Engineer: The target is 4a-hydroxytetrahydrobiopterin dehydratase from Leptospira: MSDSDNADLKLFKQKLPSGWKIRFRRGVPFLSKVFSFQTYLAGVEFVHSLAHVAEKFHHHPDLFLSYRKVTVEIYTHSKDTITDLDLRFAKETEKIFKYR

The starting nanobody, numbered sequentially, is: EVQLVESGGGVVQPGGSLRLSCAASGFTFSSRMMYWYRQAAGIERELIASISSKGGTGYVDSVKGRFTISRDNSENTMYLQMNSLRAEDTGLYYCAKFRDGVYVDLDELDPEYLVWGQGTLVTVSS

Folding the sequences together gives this model.
């Protein structure tokens, strides 16, 4: 699958790590997952770690910190759709969550 | 009023080509992601290609390399160039966009969340 060219969203979904969803906002797809934590500050640390990944990737999610939850949303702004870069970000997010 | 009007369908032999057009009106075409779907007899409509407002394109595997989606925002028109046509490409081809205000999970997506044209028939037969 090329970085930005797969319209088969059911196939794309099969490649996503567990719990990630494809959602649409104004017809534009994006990847989304809610992560839960035992403390508010664990969520803050997760956001901080993801900010570093975003800078390294030059690819930035929207991060929503709520009480003991972090919602991660990502798509590729330059293409106005989801791409393999978003998939790679989702997988890296899972590694950070797993080894936190 | 949102209107999507497809044209360019017809009868063609296998290996042939057709170019479909979708004329759009009643919304800001240049700001919207647009889709081509097709429907073979007895089958649900299937997404085959997409094009974002910035020109990013996507294709399903069955058409990749054979079909090219494009848009001309100055003409409010989307195109589908179909080459190397096969019998399995026979069907009714629709252009579509999401209705305004739709915010939905892929698993809950329903045809009523989109605006559709009336379709243009493509028949690939020897």
């Amino acid at each position: 699958m090329s970085d930005s060219d797969n319209a088969d969203l059911k196939l794309f979904k099969q490649k996503l790590p567990s719990g990630w969803k494809i959602r649409f906002r104004r017809g534009v797809p994006f990847l989304s997952k809610v992560f839960s934590f035992q403390t508010y500050l664990a969520g803050v640390e997760f956001v901080h770690s993801l900010a570093h990944v975003a800078e390294k990737f030059h690819h930035h999610p929207d991060l929503f910190l709520s009480y003991r939850k972090v919602t991660v949303e990502i798509y590729t702004h330059s293409k106005d759709t989801i791409t393999d870069l978003d998939l790679r970000f989702a997988k890296e997010t899972e590694k950070i969550f797993k080894y936190r | 009023e949102v209107q999507l009007v497809e044209s360019g369908g017809g009868v063609v032999q296998p290996g042939g080509s057709l170019r479909l057009s979708c004329a759009a009106s009643g919304f800001t075409f240049s700001s919207r992601m647009m889709y081509w779907y097709r429907q073979a007899a007895g089958i649900e409509r299937e997404l085959i290609a997409s094009i974002s407002s910035k020109g990013g394109t996507g294709y399903v595997d069955s058409v990749k390399g054979r079909f090219t989606i494009s848009r001309d925002n100055s003409e409010n028109t989307m195109y589908l160039q179909m080459n190397s046509l096969r019998a399995e490409d026979t069907g009714l081809y629709y252009c579509a966009k999401f209705r305004d205000g739709v915010y939905v999970d892929l698993d809950e997506l329903d045809p009523e969340y989109l605006v559709w044209g009336q379709g243009t028939l493509v028949t690939v037969s020897s």

Analyst: All structures and binding changes here are computational predictions, not observations.

Engineer: What does changing the binder's methionine 33 to tyrosine do?

Analyst: It is predicted to destabilize the complex greatly. Met33, in CDR1, rests against the target's Gly27 and Pro29. A rigid ring may not fit where a flexible chain does, though this design has no reliable pose to confirm that.

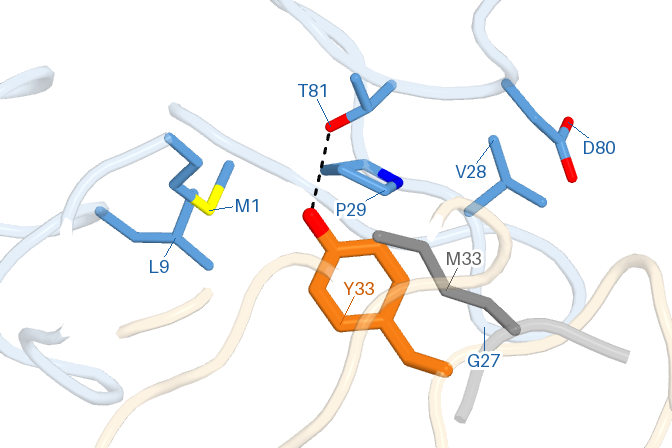
Methionine 33 to tyrosine, old side chain gray and new orange, with target residues including Gly27 and Pro29 in blue. Each close-up shows one of several predicted models, with close polar atoms joined by dashes; the discussion ignores those that don't recur across predictions.

Engineer: And lysine 54 to asparagine, in CDR2?

Analyst: Strong destabilization is predicted. Lys54 hydrogen-bonds to the backbone of the target's His77 and lies against its Asp80. Asparagine's placement is uncertain, but it may be too short to do both.

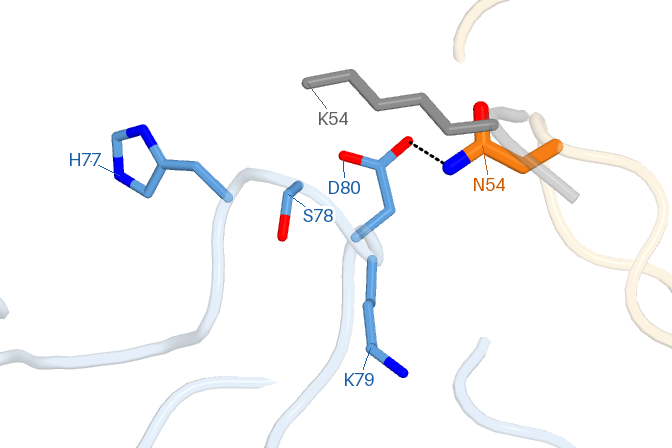
Lysine 54 to asparagine, beside target residues His77 through Asp80.

Engineer: How about valine 104 to isoleucine, in CDR3?

Analyst: That is predicted to destabilize the complex sharply. Val104 nestles against the target's Phe24, and their backbones share a hydrogen bond. The new arrangement is unresolved; even one extra carbon might disturb this pairing.

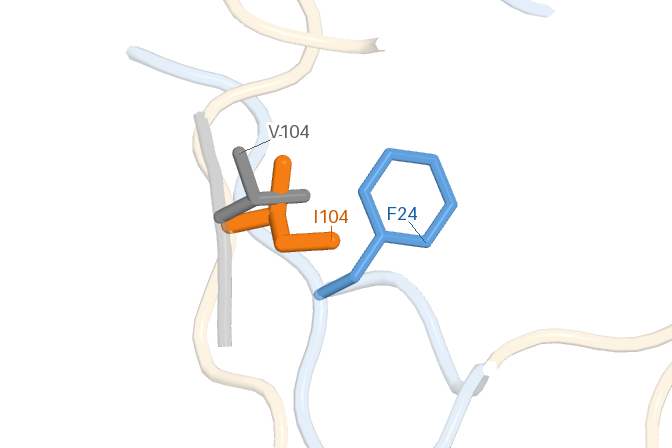
Valine 104 to isoleucine, beside the target's Phe24.

Engineer: What about tyrosine 59 to glutamine with valine 104 to leucine?

Analyst: Together they are predicted to destabilize the complex greatly. Tyr59, in CDR2, only grazes the target from Asp5 to Asp8. Leucine might fit the target's Phe24 less well than valine, but the pose is unreliable and neither edit can be blamed alone.

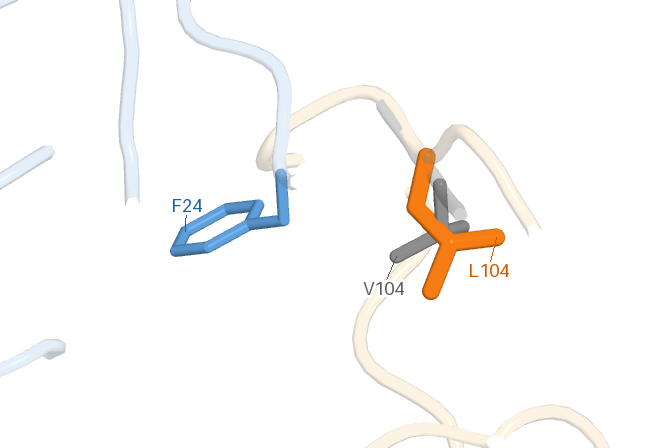
Valine 104 to leucine, beside the target's Phe24.

Engineer: And phenylalanine 98 to tyrosine?

Analyst: The complex is predicted to be much less stable. Phe98, in CDR3, sits against the target's Phe24 and Gly27. An added hydroxyl could be crowded or lack a partner there, although the model cannot place this design with confidence.

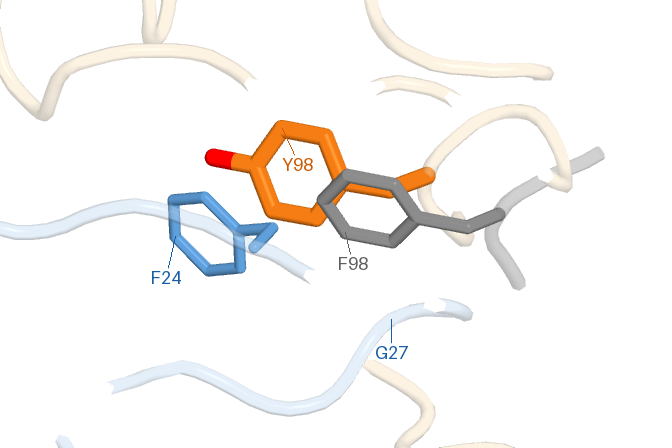
Phenylalanine 98 to tyrosine, with the target's Phe24 and Gly27.

Engineer: What of glycine 58 to asparagine plus phenylalanine 98 to threonine?

Analyst: The pair is predicted to destabilize the complex severely. Gly58, in CDR2, brushes the target's Asp5 and Ala7. Asparagine adds bulk there, while threonine removes the ring that meets the target's Phe24. Either could matter, and no dependable structure emerges.

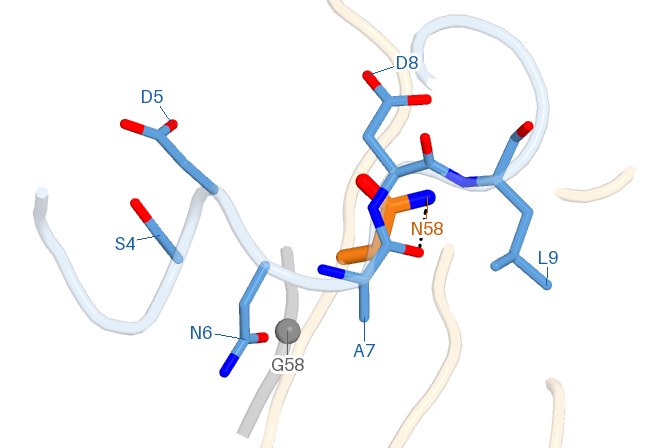
Glycine 58 to asparagine, near target residues Ser4 through Leu9.

Engineer: How does aspartate 107 to tyrosine fare?

Analyst: A large destabilization is predicted. Asp107, in CDR3, forms a salt bridge with the target's Lys13. Where tyrosine would settle is unclear, but a neutral ring cannot replace that charge pairing.

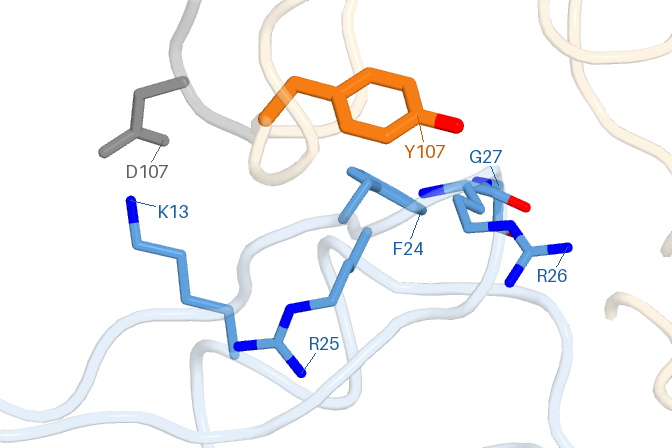
Aspartate 107 to tyrosine, overlaid on the earlier pose, with target residues including Lys13 and Phe24.

Engineer: And serine 52 to glutamate, in CDR2?

Analyst: It is predicted to destabilize the complex heavily. Ser52 hydrogen-bonds to the backbone of the target's Lys79 and touches its Asp80. Glutamate's position is uncertain, but it plausibly brings unwelcome bulk and negative charge beside that aspartate.

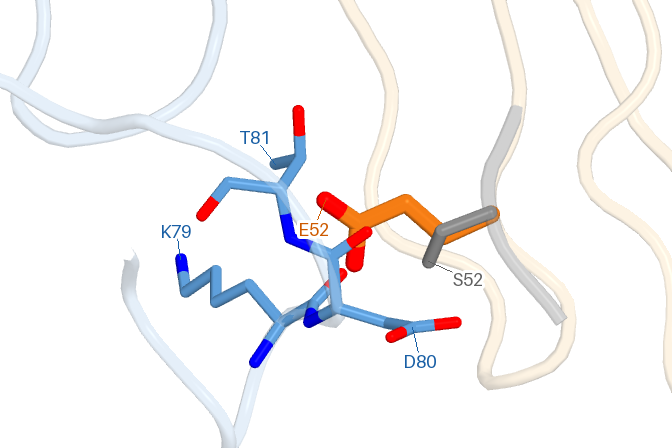
Serine 52 to glutamate, overlaid on the earlier pose, with the target's Lys79, Asp80 and Thr81.

Engineer: What about phenylalanine 98 to tryptophan?

Analyst: The prediction is a strongly destabilized complex. The space by the target's Phe24 and Gly27 may be too tight for a double ring. No trustworthy pose supports that inference, but being aromatic is apparently not enough.

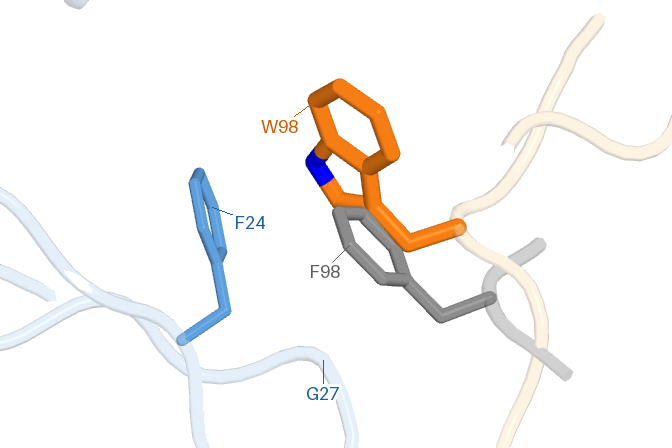
Phenylalanine 98 to tryptophan, with the target's Phe24 and Gly27.

Engineer: And arginine 32 to aspartate, in CDR1?

Analyst: It is predicted to destabilize the complex, so the starting design remains the incumbent. Arg32 only skims the target's Arg26, and aspartate cannot be placed reliably. A negative charge might seem suitable there, so the contacts don't explain this result.

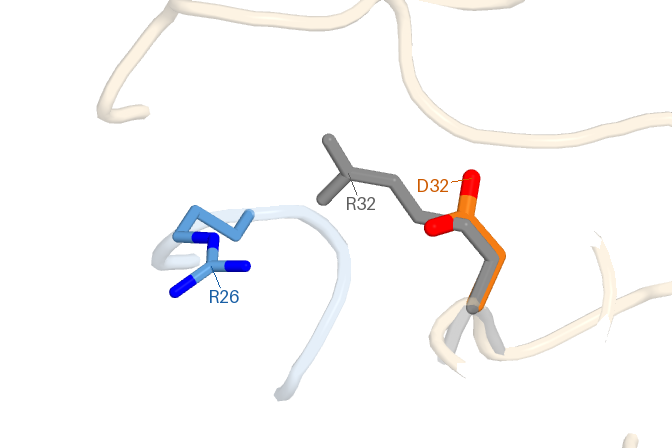
Arginine 32 to aspartate, overlaid on the earlier pose, near the target's Arg26.

Engineer: What does glycine 56 to alanine do?

Analyst: It is predicted to stabilize the complex greatly, and this design becomes the incumbent. Gly56, in CDR2, hardly reaches the target's Lys79, whereas alanine packs against it, as the binder's Lys54 now does too. The methyl probably suits the hydrocarbon stretch of Lys79 and may also steady the loop.

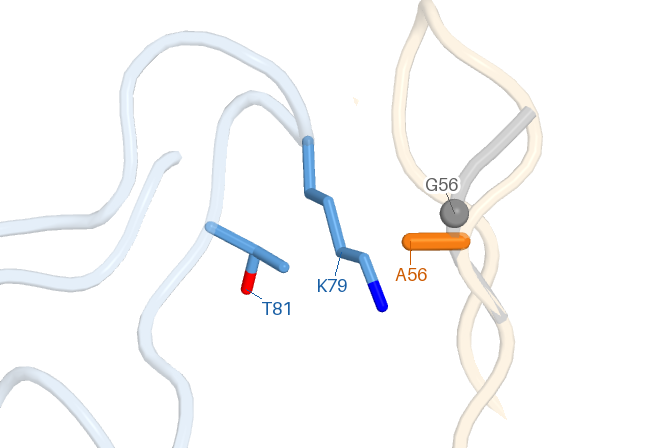
Glycine 56 to alanine, with the target's Lys79 and Thr81.

Engineer: Keeping Ala56, what about valine 104 to methionine?

Analyst: That is predicted to destabilize the complex sharply. The backbone hydrogen bond with the target's Phe24 survives, but the packing there disappears, and the binder's Met33 loses a contact with the target's Val28. Taken with the isoleucine and leucine designs, this suggests valine's compact shape matters more than hydrophobicity alone.

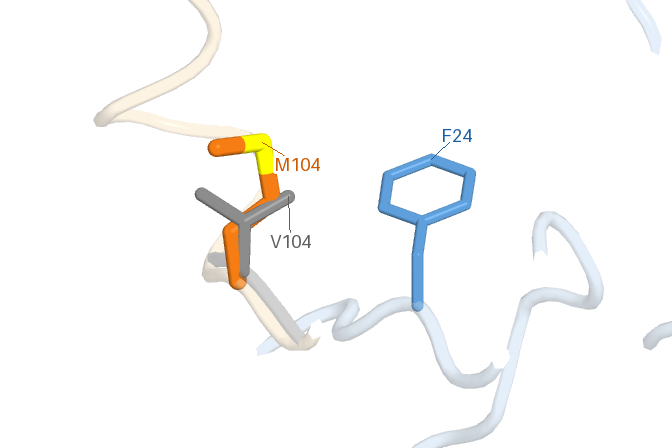
Valine 104 to methionine, beside the target's Phe24.

Engineer: And tyrosine 103 to valine, in CDR3?

Analyst: This edit is predicted to stabilize the complex and joins Ala56 in the incumbent. Tyrosine lies against the target's Arg25 and Phe30; valine keeps only Arg25. The contacts don't explain the gain, though valine may favor an extended backbone beside the binder's Val104.

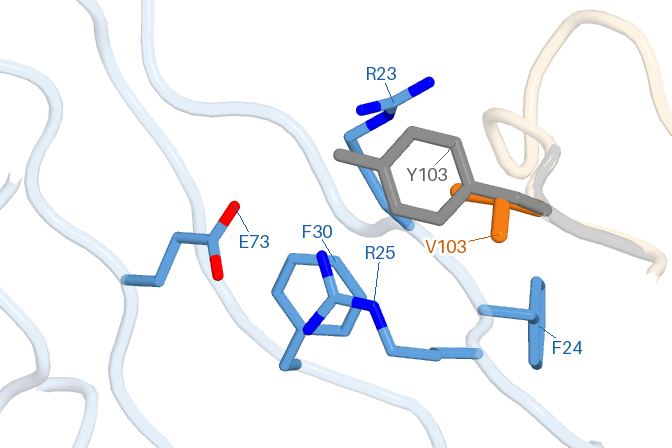
Tyrosine 103 to valine, with target residues including Arg25 and Phe30.

Engineer: How about lysine 54 to arginine?

Analyst: Severe destabilization is predicted, so lysine stays. Arginine keeps the contacts with the target's His77 and Asp80 but loses Lys79, and the binder shifts. Its Ser52 trades a hydrogen bond to the target's Lys79 backbone for one to Asp80, which the binder's Ser53 releases. The binder's Met33 also leaves the target's Pro29, while framework Leu47 picks up the target's Met1 and Ser2. Despite the matching charge, arginine's broader tip seems to upset the CDR2 network.

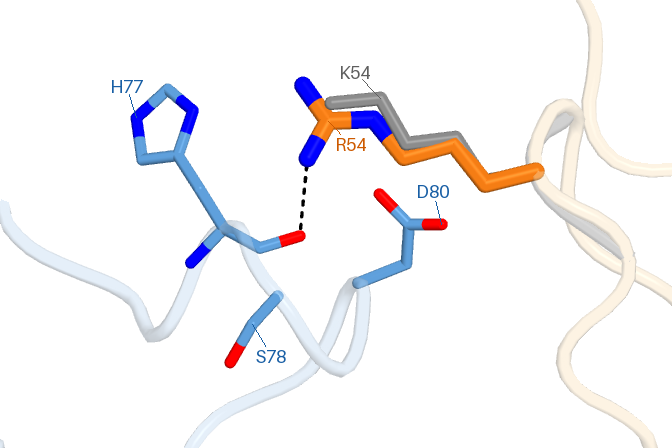
Lysine 54 to arginine, the old binder overlaid on the new pose, with the target's His77, Ser78 and Asp80.

Engineer: What about valine 103 to glutamate with proline 111 to aspartate?

Analyst: Together they are predicted to stabilize the complex, and both enter the incumbent. Glu103 still lies along the target's Arg25 and adds a salt bridge to it. Position 111, also in CDR3, has no lasting target contact before or after. The bridge is the likelier cause, but no design separates the edits.

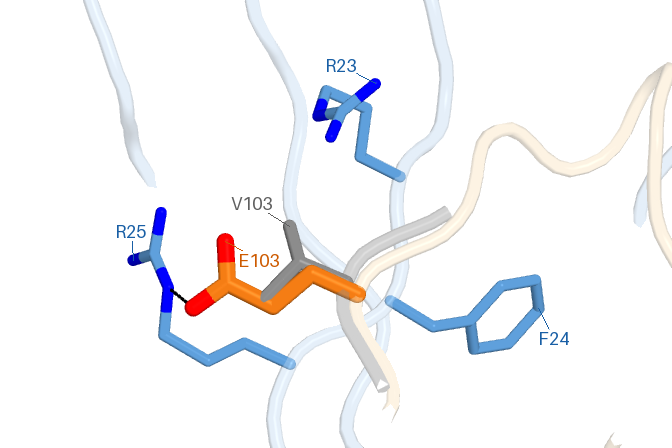
Valine 103 to glutamate, with the target's Arg23, Phe24 and Arg25.

Engineer: And phenylalanine 98 to tryptophan with glutamate 103 to arginine?

Analyst: The combination is predicted to destabilize the complex greatly. Arginine replaces the acidic partner of the target's Arg25 with a like charge, and tryptophan, by the target's Phe24, already fares poorly alone. Both may contribute, though the pose is uncertain.

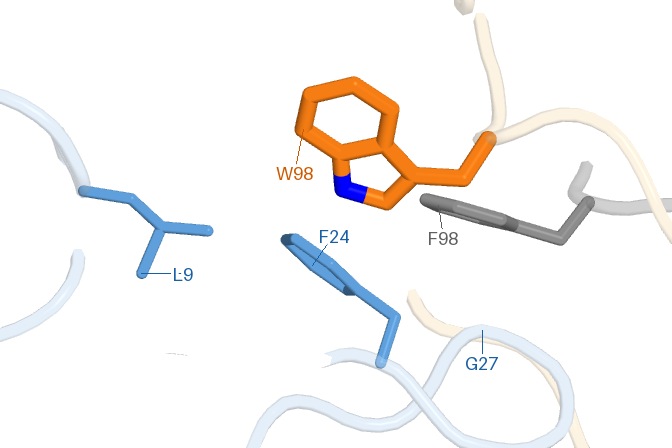
Phenylalanine 98 to tryptophan, with the target's Leu9, Phe24 and Gly27.

Engineer: Which design is best overall?

Analyst: The one carrying glycine 56 to alanine, tyrosine 103 to glutamate and proline 111 to aspartate. Its interface is confidently modelled, and its complex is predicted to be far more stable than the starting one. Its sequence is: EVQLVESGGGVVQPGGSLRLSCAASGFTFSSRMMYWYRQAAGIERELIASISSKGATGYVDSVKGRFTISRDNSENTMYLQMNSLRAEDTGLYYCAKFRDGVEVDLDELDDEYLVWGQGTLVTVSS

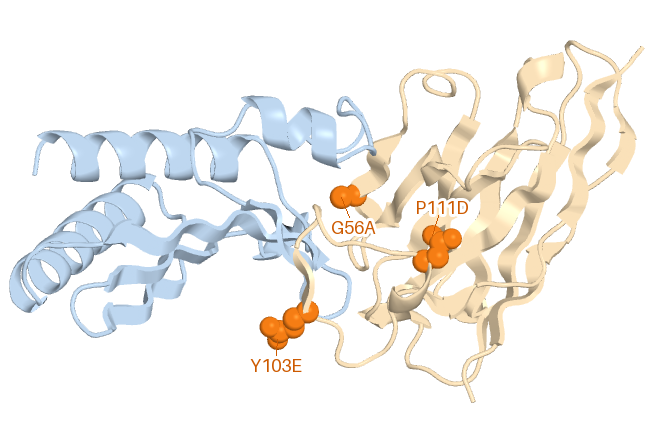
The final complex, target pale blue and binder pale orange, with side chains that differ from the start as orange spheres.

Engineer: So what does this target want from a binder?

Analyst: The predictions favor a CDR3 whose Val104 and Leu106 pair backbones with the target's Phe24 and Ile22, with Phe98 adding hydrophobic packing. Around them belong acidic side chains: Glu103 for the target's Arg25, Asp105 for its Lys21 and Arg23, and Asp107 for its Lys13.

In CDR2 they favor small hydrogen-bonding serines at 52 and 53, lysine at 54 and alanine at 56, gathered around the target's Lys79 and Asp80. In CDR1, flexible Met33 covers the target's Pro29, while Tyr35 hydrogen-bonds to its Gly27 backbone.

They disfavor larger side chains at 33, 52, 98 and 104, and giving up the acids that face the target's positive charges. Even conservative swaps at 54, 98 and 104 are predicted to be costly.